Interviewer: The site on this metal-dependent hydrolase from Bacteroidota sets a histidine-rich loop beside aromatic and aliphatic side chains. How can a 67-residue minibinder satisfy polar groups while covering greasy ones?

The target: MDPLKFPIGPFSIRETNRPRAERIEDIRNFPEQIKNLIEPLQPEGLHYTYRPGGWTIQQLIHHCADSHMNAVIRFKLALTEDQPTILPYRQSAWAELYDTQKVDIWWSVRLLEGLHKRWTALLENMTEAEFSRTYIHPEHAHSIFTLDEATAQYSWHCRHHLAHLQLAINQNS

The starting binder: VNVEDITSEADLRAYLRPKIKGNLLDRRAGNTSSDAEIDRILSKLTPAQRKIYHEVMVETFIEVHYR

Folding the sequences together gives this model.
């Protein structure tokens, strides 16, 4: 297991055993935690990476916005349609696009702030039946995810990339 | 080893993980040829074993998809 790729370990299904309120709190706090880490960063730090072959901080921040936009869409589709098939996206290809490479990361921080405000309001007002709703991911046969599992996935994802951000800063400071 | 002969949870997870990972990588490359093997495996699992399959699928999916 590569500790630079998975600094808090890979996702475990045991993440679904964490109280849901704690998982939602991870999602709620993520934009502020990102801000706290990048606010003191000098411009040259945008090129730091957390591992060989990994993303730069520039790419990582924009990736988080892209990933979580897709996540919120998937939540809303699953809440409004009967087991919808979601649209996958090629995250590595997105990380190479012009805006990911060149646009000021603070625009994605602002995007995350707005997005996570709406996302956590939604999560906090979902019923148990709504957390049991599902979506299908077409990139694996029988990849059916509940919204409860997706909440665990994105709670982990927030912590996973905060750890990457911290690694990139520490390894280059 | 035939999946229907596997009795322990640990052995089932060890059997399933490479097959699920292989199917996931195949589909990411646009190849559905391993779907039939996945379907065959699922058809032989008990409801309790399908829960184990699901857990392995979720973990493997996230491992392969995340950087």
């Amino acid at each position: 297991m590569d500790p630079l790729k998975f600094p808090i370990g890979p996702f475990s299904i045991r993440e679904t055993n964490r109280p849901r309120a704690e998982r939602i709190e991870d999602i709620r706090n993520f934009p502020e935690q990102i801000k706290n880490l990048i606010e003191p960063l000098q411009p040259e730090g945008l090129h730091y990476t957390y591992r060989p072959g990994g993303w730069t901080i520039q790419q990582l921040i924009h990736h988080c916005a892209d990933s979580h936009m897709n996540a919120v869409i998937r939540f809303k589709l699953a809440l409004t349609e009967d087991q919808p098939t979601i649209l996958p996206y090629r995250q590595s290809a997105w990380a190479e696009l012009y805006d990911t490479q060149k646009v000021d990361i603070w625009w994605s921080v602002r995007l995350l702030e707005g997005l996570h405000k709406r996302w956590t309001a939604l999560l906090e007002n979902m019923t148990e039946a709504e957390f049991s709703r599902t979506y299908i991911h077409p990139e694996h046969a029988h990849s059916i995810f509940t919204l409860d599992e997706a909440t665990a996935q994105y709670s982990w994802h927030c912590r996973h990339h905060l750890a990457h951000l911290q690694l990139a800063i520490n390894q280059n400071s | 080893v035939n999946v229907e002969d596997i009795t322990s949870e640990a052995d089932l997870r060890a059997y399933l993980r490479p097959k699920i990972k292989g199917n996931l990588l195949d589909r990411r490359a646009g190849n559905t040829s391993s779907d039939a093997e996945i379907d065959r495996i699922l058809s032989k699992l008990t409801p309790a074993q399908r829960k184990i399959y699901h857990e392995v699928m979720v973990e493997t999916f996230i491992e392969v998809h995340y950087r």

Designer: It starts with its first two helices around that loop and its third across the hydrophobic patch. Every structure here, and every gain, loss or tie, is computed rather than measured.

Interviewer: In the binder's tail, Y66 touches target Q153, W156 and H157, while R67 meets Y50, G53 and W55 near R51. Should I prioritize Y66D/R67E?

Designer: Yes, predicted binding rises, making this the best design so far. D66 keeps those partners, and E67 forms salt bridges with target K5 and R51. Replacing repulsion with attraction probably helps, though neither edit is tested alone.

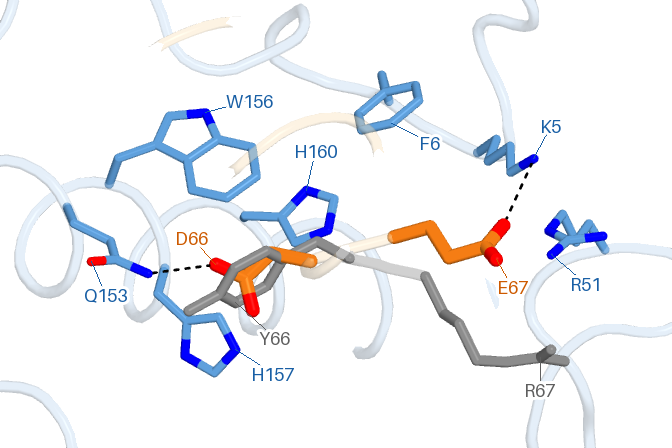
Y66D/R67E near target K5, R51, Q153 and W156, with old side chains gray, new ones orange and target residues blue. Throughout, dashed lines are the polar contacts of just the one model drawn; the text follows the consensus of the predictions, so the two can differ.

Interviewer: D39, in the second helix, hydrogen-bonds to target H142. Is the D39H mutant a stronger binder?

Designer: No, it is predicted to be weaker. H39 only grazes target A141, and the lost hydrogen bond may be the cost.

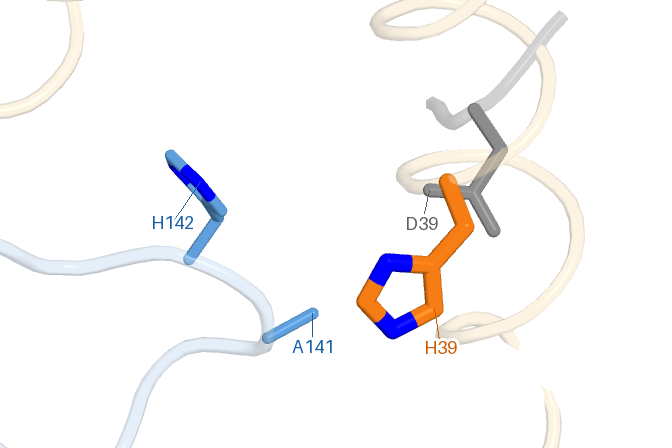
D39H beside target A141 and H142.

Interviewer: I20 brushes target H140, and H54 hydrogen-bonds to target E149. Does I20M/H54N beat the best design so far?

Designer: No, it is modelled as far weaker. M20 finds no lasting partner, N54 bonds to the backbone of target I144 instead, and the binder's D39 and L42 release H142. Either edit could be responsible.

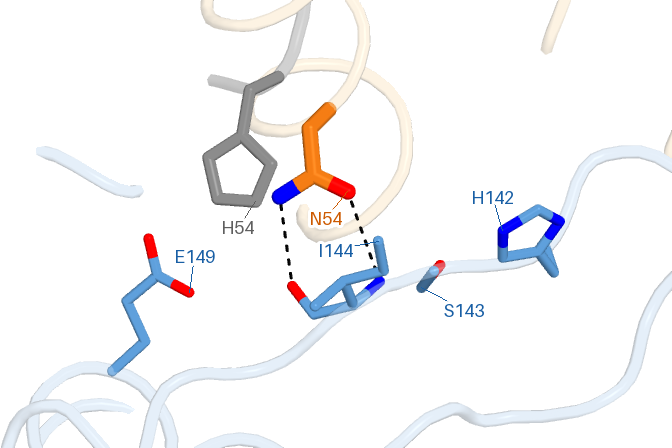
H54N near target I144 and E149.

Interviewer: V58 nestles against target F11, I13 and F145, and E67 pairs with K5 and R51. Would V58W/E67L make the complex more or less stable?

Designer: Much less stable, by prediction, with no reliable binding position. Tryptophan may crowd the patch, and leucine cannot form salt bridges.

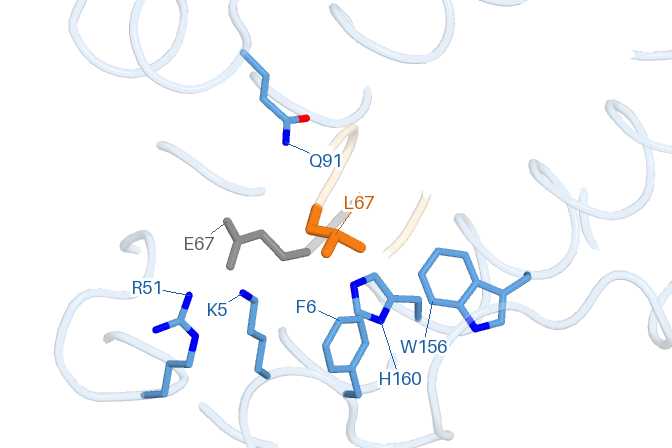
E67L near target K5 and R51.

Interviewer: L24, in the first helix, rests on target H140. Does L24A deserve priority?

Designer: Not particularly; computed binding is about unchanged, so leucine stays. Alanine still reaches H140, suggesting the extra bulk adds little.

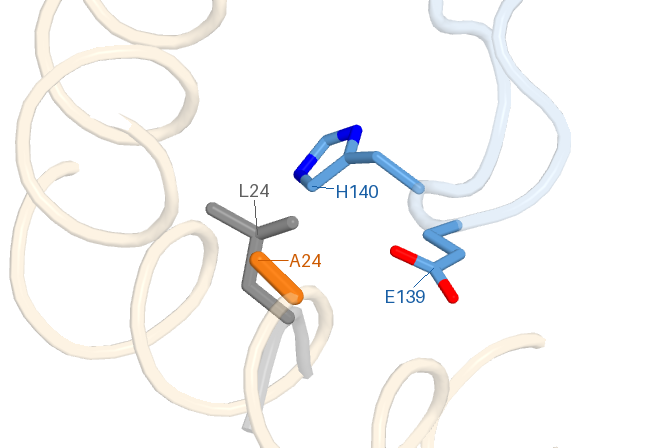
L24A beside target E139 and H140.

Interviewer: In the third helix, F61 touches target H137, S143 and F145, and I62 touches F11, Q153 and W156. Is F61T/I62V stronger?

Designer: No, it is expected to bind about as well, and isn't kept. T61 hydrogen-bonds to S143 and still meets H137 and F145, while V62 adds F145. The aromatic ring seems dispensable.

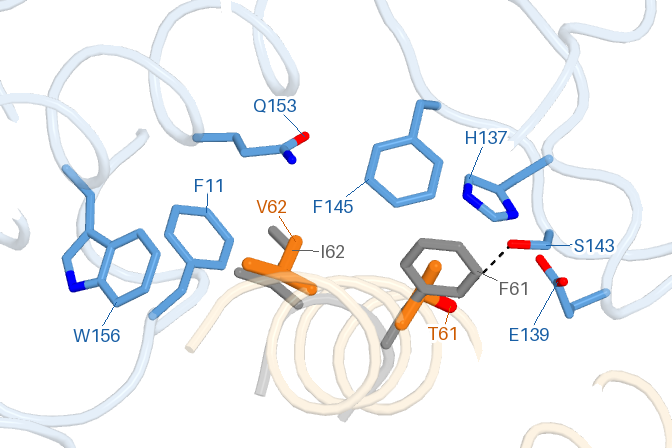
F61T/I62V among target F11, H137, S143, F145 and W156.

Interviewer: E59 lies against target S12 and I13, hydrogen-bonding to the latter's backbone. Is E59A stronger than the best design so far?

Designer: No, weaker in the prediction. Alanine just skims target F11, apparently lacking both the reach and the polar group to hold that backbone.

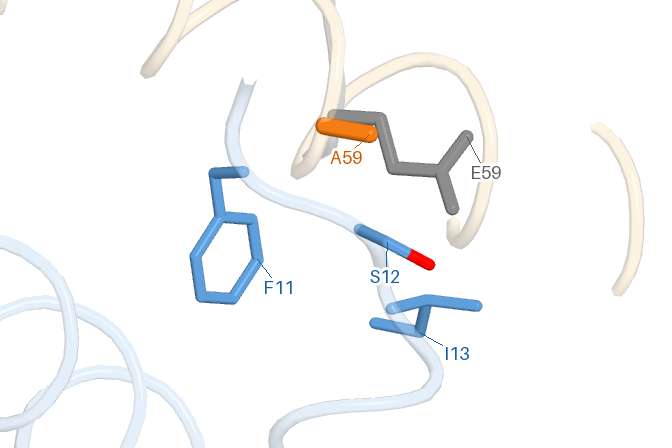
E59A near target F11, S12 and I13.

Interviewer: N23 hydrogen-bonds to target H140, and F61 still sits on H137, S143 and F145. What would N23H/F61W do to the complex's stability?

Designer: Predicted stability drops sharply, and no trustworthy pose emerges. Both side chains grow, so crowding is plausible, but I can't separate them.

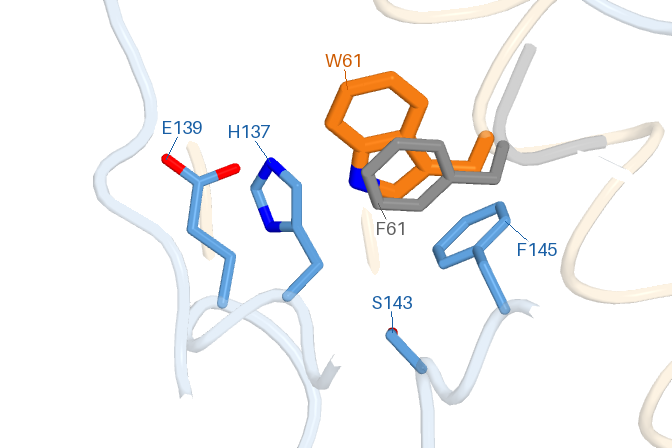
F61W beside target H137, S143 and F145.

Interviewer: R27 bonds to the backbone of target P138 and leans on E139 and H140, while V58 occupies the hydrophobic patch. Should I prioritize R27H/V58E?

Designer: No, modelled binding falls steeply and the placement becomes uncertain. Burying a carboxylate is usually costly, and histidine may not reach as arginine does.

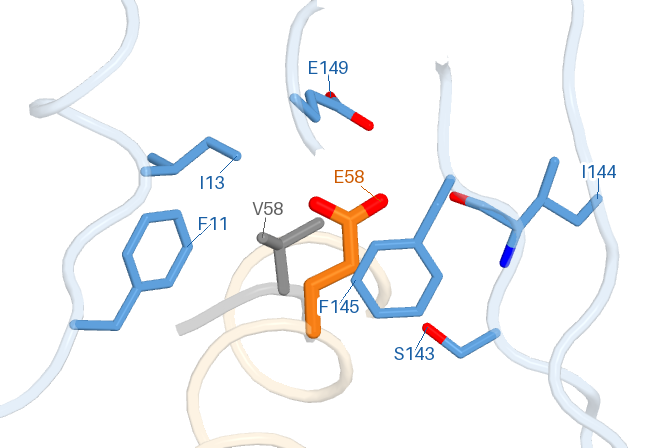
V58E among target F11, I13 and F145.

Interviewer: Y53 lightly touches target H140 and H142, and M57 lies on S143 and F145. Is Y53I/M57R a stronger binder?

Designer: No, it is computed to be far weaker. I53 makes no stable contact, and R57 moves to H142. Losing methionine's nonpolar cover over F145 may contribute.

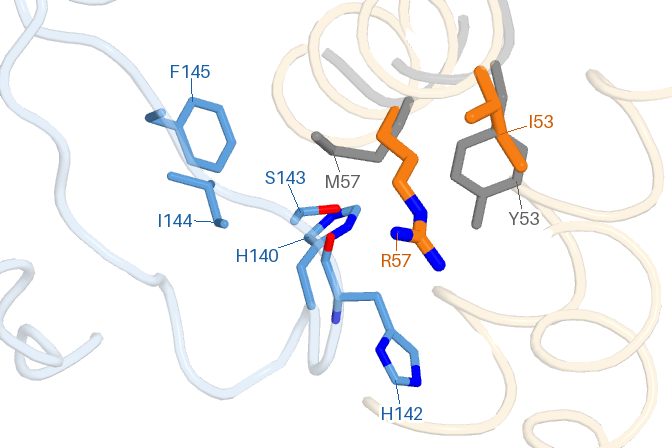
Y53I/M57R near target H140, H142, S143 and F145.

Interviewer: Back to F61, against target H137, S143 and F145. Is F61V alone stronger than the best design so far?

Designer: Yes, it is predicted to be stronger and carries forward. Valine keeps H137 and F145, while binder R28 gains a salt bridge to target E139 and Y53 regains a hydrogen bond to H140. A smaller side chain may let the loop settle closer.

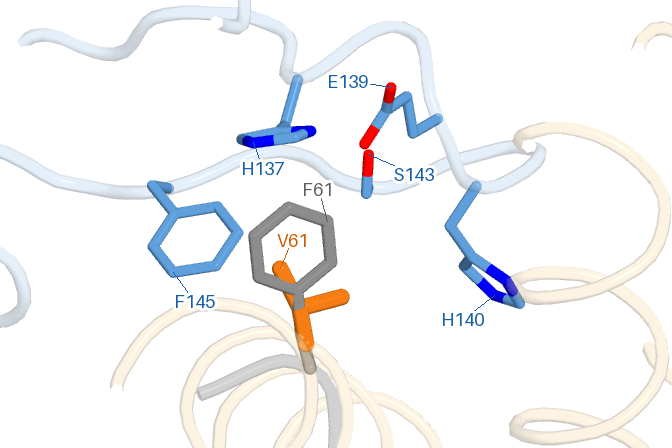
F61V beside target H137, S143 and F145.

Interviewer: L24 now contacts target E139. Would L24T leave the complex more or less stable?

Designer: Far less stable in the model, with no dependable pose. Since alanine was tolerated, lost bulk is an unlikely cause. Threonine's polar, branched side chain may suit this helix poorly.

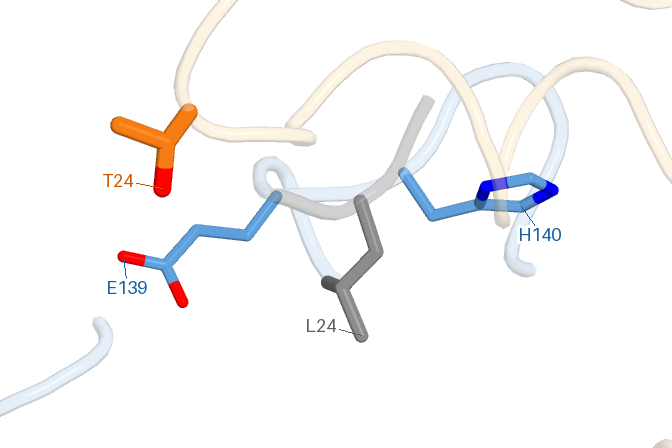
L24T, laid onto the earlier design's pose, near target E139 and H140.

Interviewer: With V61 present and L24 on target E139, should I prioritize L24A?

Designer: There's no particular reason; expected binding again holds level, and leucine remains. Alanine only brushes E139 and H140, while binder R27, D35 and I38 pick up loop contacts that may compensate.

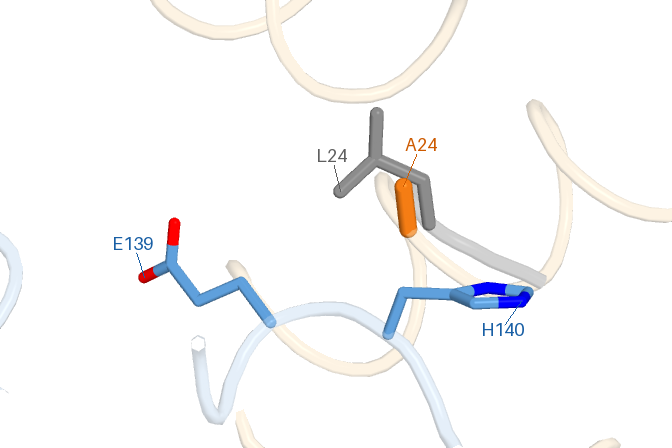
L24A near target E139 and H140.

Interviewer: R27 holds the backbone of target P138, and I62 touches F11, F145, Q153 and W156. Is R27Y/I62L stronger?

Designer: No, predicted binding is weaker. Y27 lies along the loop without that hydrogen bond, L62 loses W156, and binder R28 loses its salt bridge. Any of these could matter.

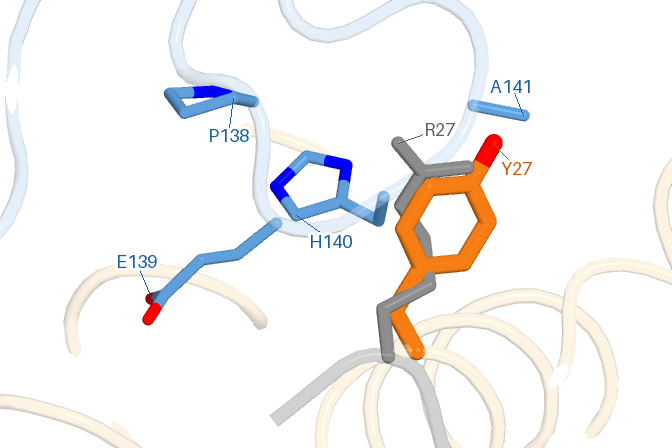
R27Y beside target P138, E139, H140 and A141.

Interviewer: D39 hydrogen-bonds to target H142, and L42 presses against it. Does D39H/L42T outdo the best design so far?

Designer: No, it is modelled as far weaker. H39 does bond to H142 this time, but T42 loses touch. Leucine's packing may matter, although D39H also hurt alone in an earlier design.

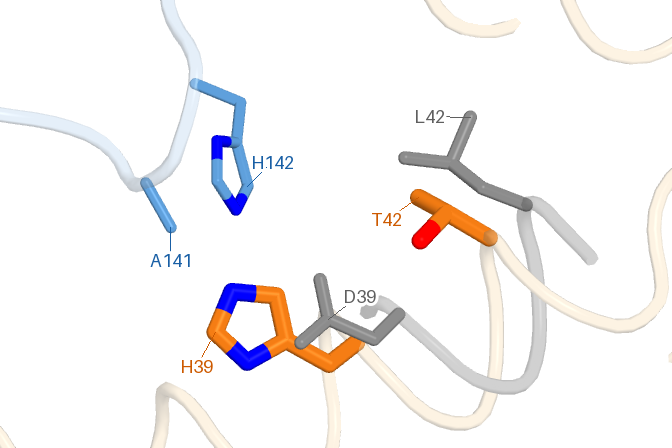
D39H/L42T near target A141 and H142.

Interviewer: E63 rests on target F6, and E67 pairs with K5 and R51. With E63P/E67D, is the complex more or less stable?

Designer: Less stable, as computed. P63 leaves F6, and D67 keeps its salt bridge to R51 but not to K5. Proline may also distort the helix's end.

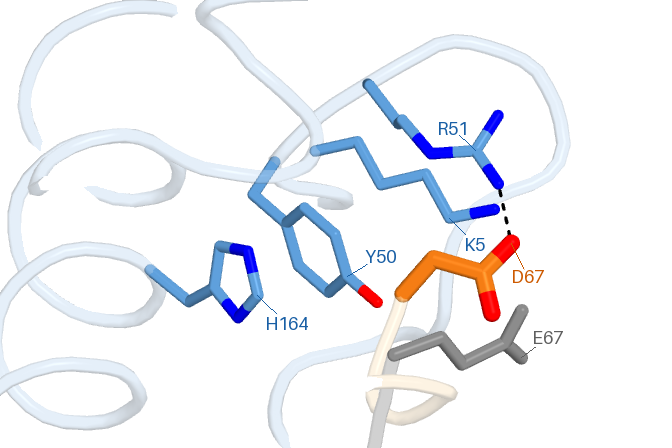
E67D near target K5, Y50 and R51, with the old binder laid onto the new pose.

Interviewer: P18 has no regular target contact, while H65 touches target H137 and hydrogen-bonds to E139 and Q91. Should I prioritize P18E/H65S?

Designer: Yes, predicted binding rises, and both edits stay. E18 remains off the interface, and S65 keeps only the backbone bond to Q91. The contacts don't explain the gain, though removing proline might steady the first helix.

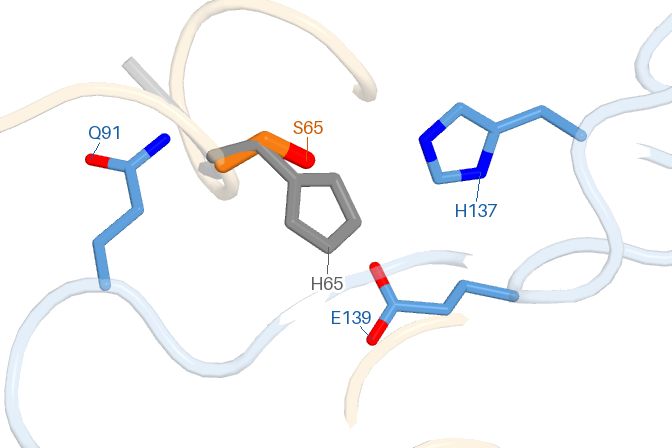
H65S near target Q91, H137 and E139.

Interviewer: E63 still sits against target F6. Is E63L a stronger binder?

Designer: Yes, stronger by prediction, and it becomes the best design so far. Leucine also contacts F6, and probably suits an aromatic ring better than a charged side chain does. Binder S65 gains a hydrogen bond to target E139, while R28 loses its salt bridge there.

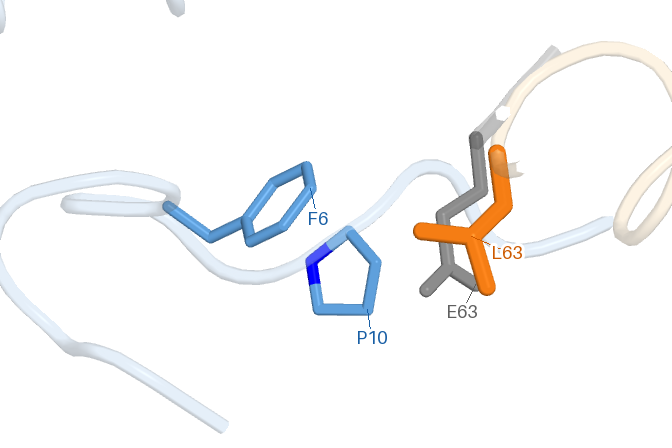
E63L beside target F6 and P10.

Interviewer: I62 now touches target F11, F145 and Q153, and E67 only grazes Q91. Is I62V/E67Q stronger than the best design so far?

Designer: No, it is expected to be weaker. V62 trades F145 for W156, Q67 bonds to target Y50 and S92, and binder D66 loses its hold on R90 and Q91. Valine was tolerated alongside F61T, so the tail may be responsible, but that is uncertain.

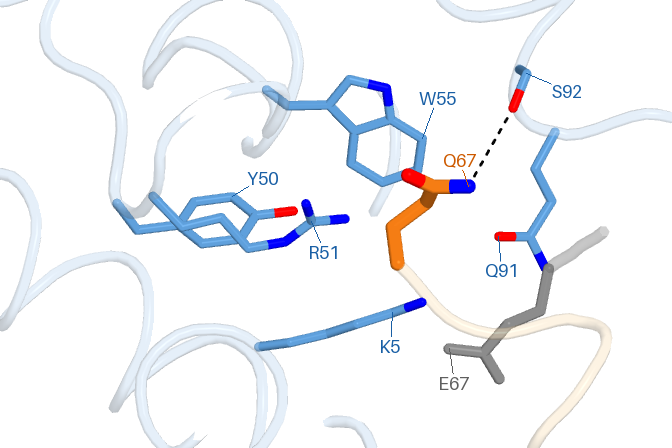
E67Q near target Y50, W55 and S92, with the old binder laid onto the new pose.

Interviewer: Which design comes out best overall?

Designer: The one carrying P18E/F61V/E63L/H65S/Y66D/R67E. It is predicted to bind far better than the start, with a confidently modelled interface.

Its sequence: VNVEDITSEADLRAYLREKIKGNLLDRRAGNTSSDAEIDRILSKLTPAQRKIYHEVMVETVILVSDE

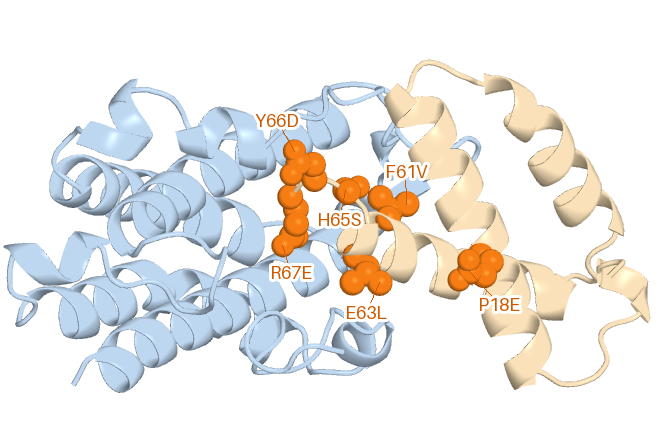
The final complex, with the target pale blue, the binder pale orange and side chains that differ from the start as orange spheres.

Interviewer: What does this target want from a binder?

Designer: The predictions favor nonpolar side chains along the third helix: M57, V58 and I62 over the patch formed by target F11, I13 and F145, a compact valine at 61, and leucine at 63 against target F6. Around it, they favor keeping binder E59 on the backbone of target I13 and H54 on target E149.

At the histidine-rich loop, the favored binder offers hydrogen bonds from N23, R27, D39, Y53 and S65, with I38 and L42 packing against target H142. An acidic tail is favored too, though its partners shift: D66 ends up along target R90, Q91 and S92, and E67's early salt bridges don't persist.

The predictions argue against threonine at binder position 24, histidine at 39 and alanine at 59. Bulk or charge at 58, arginine at 57, tryptophan at 61 and proline at 63 also look best avoided, though each was seen only with another edit.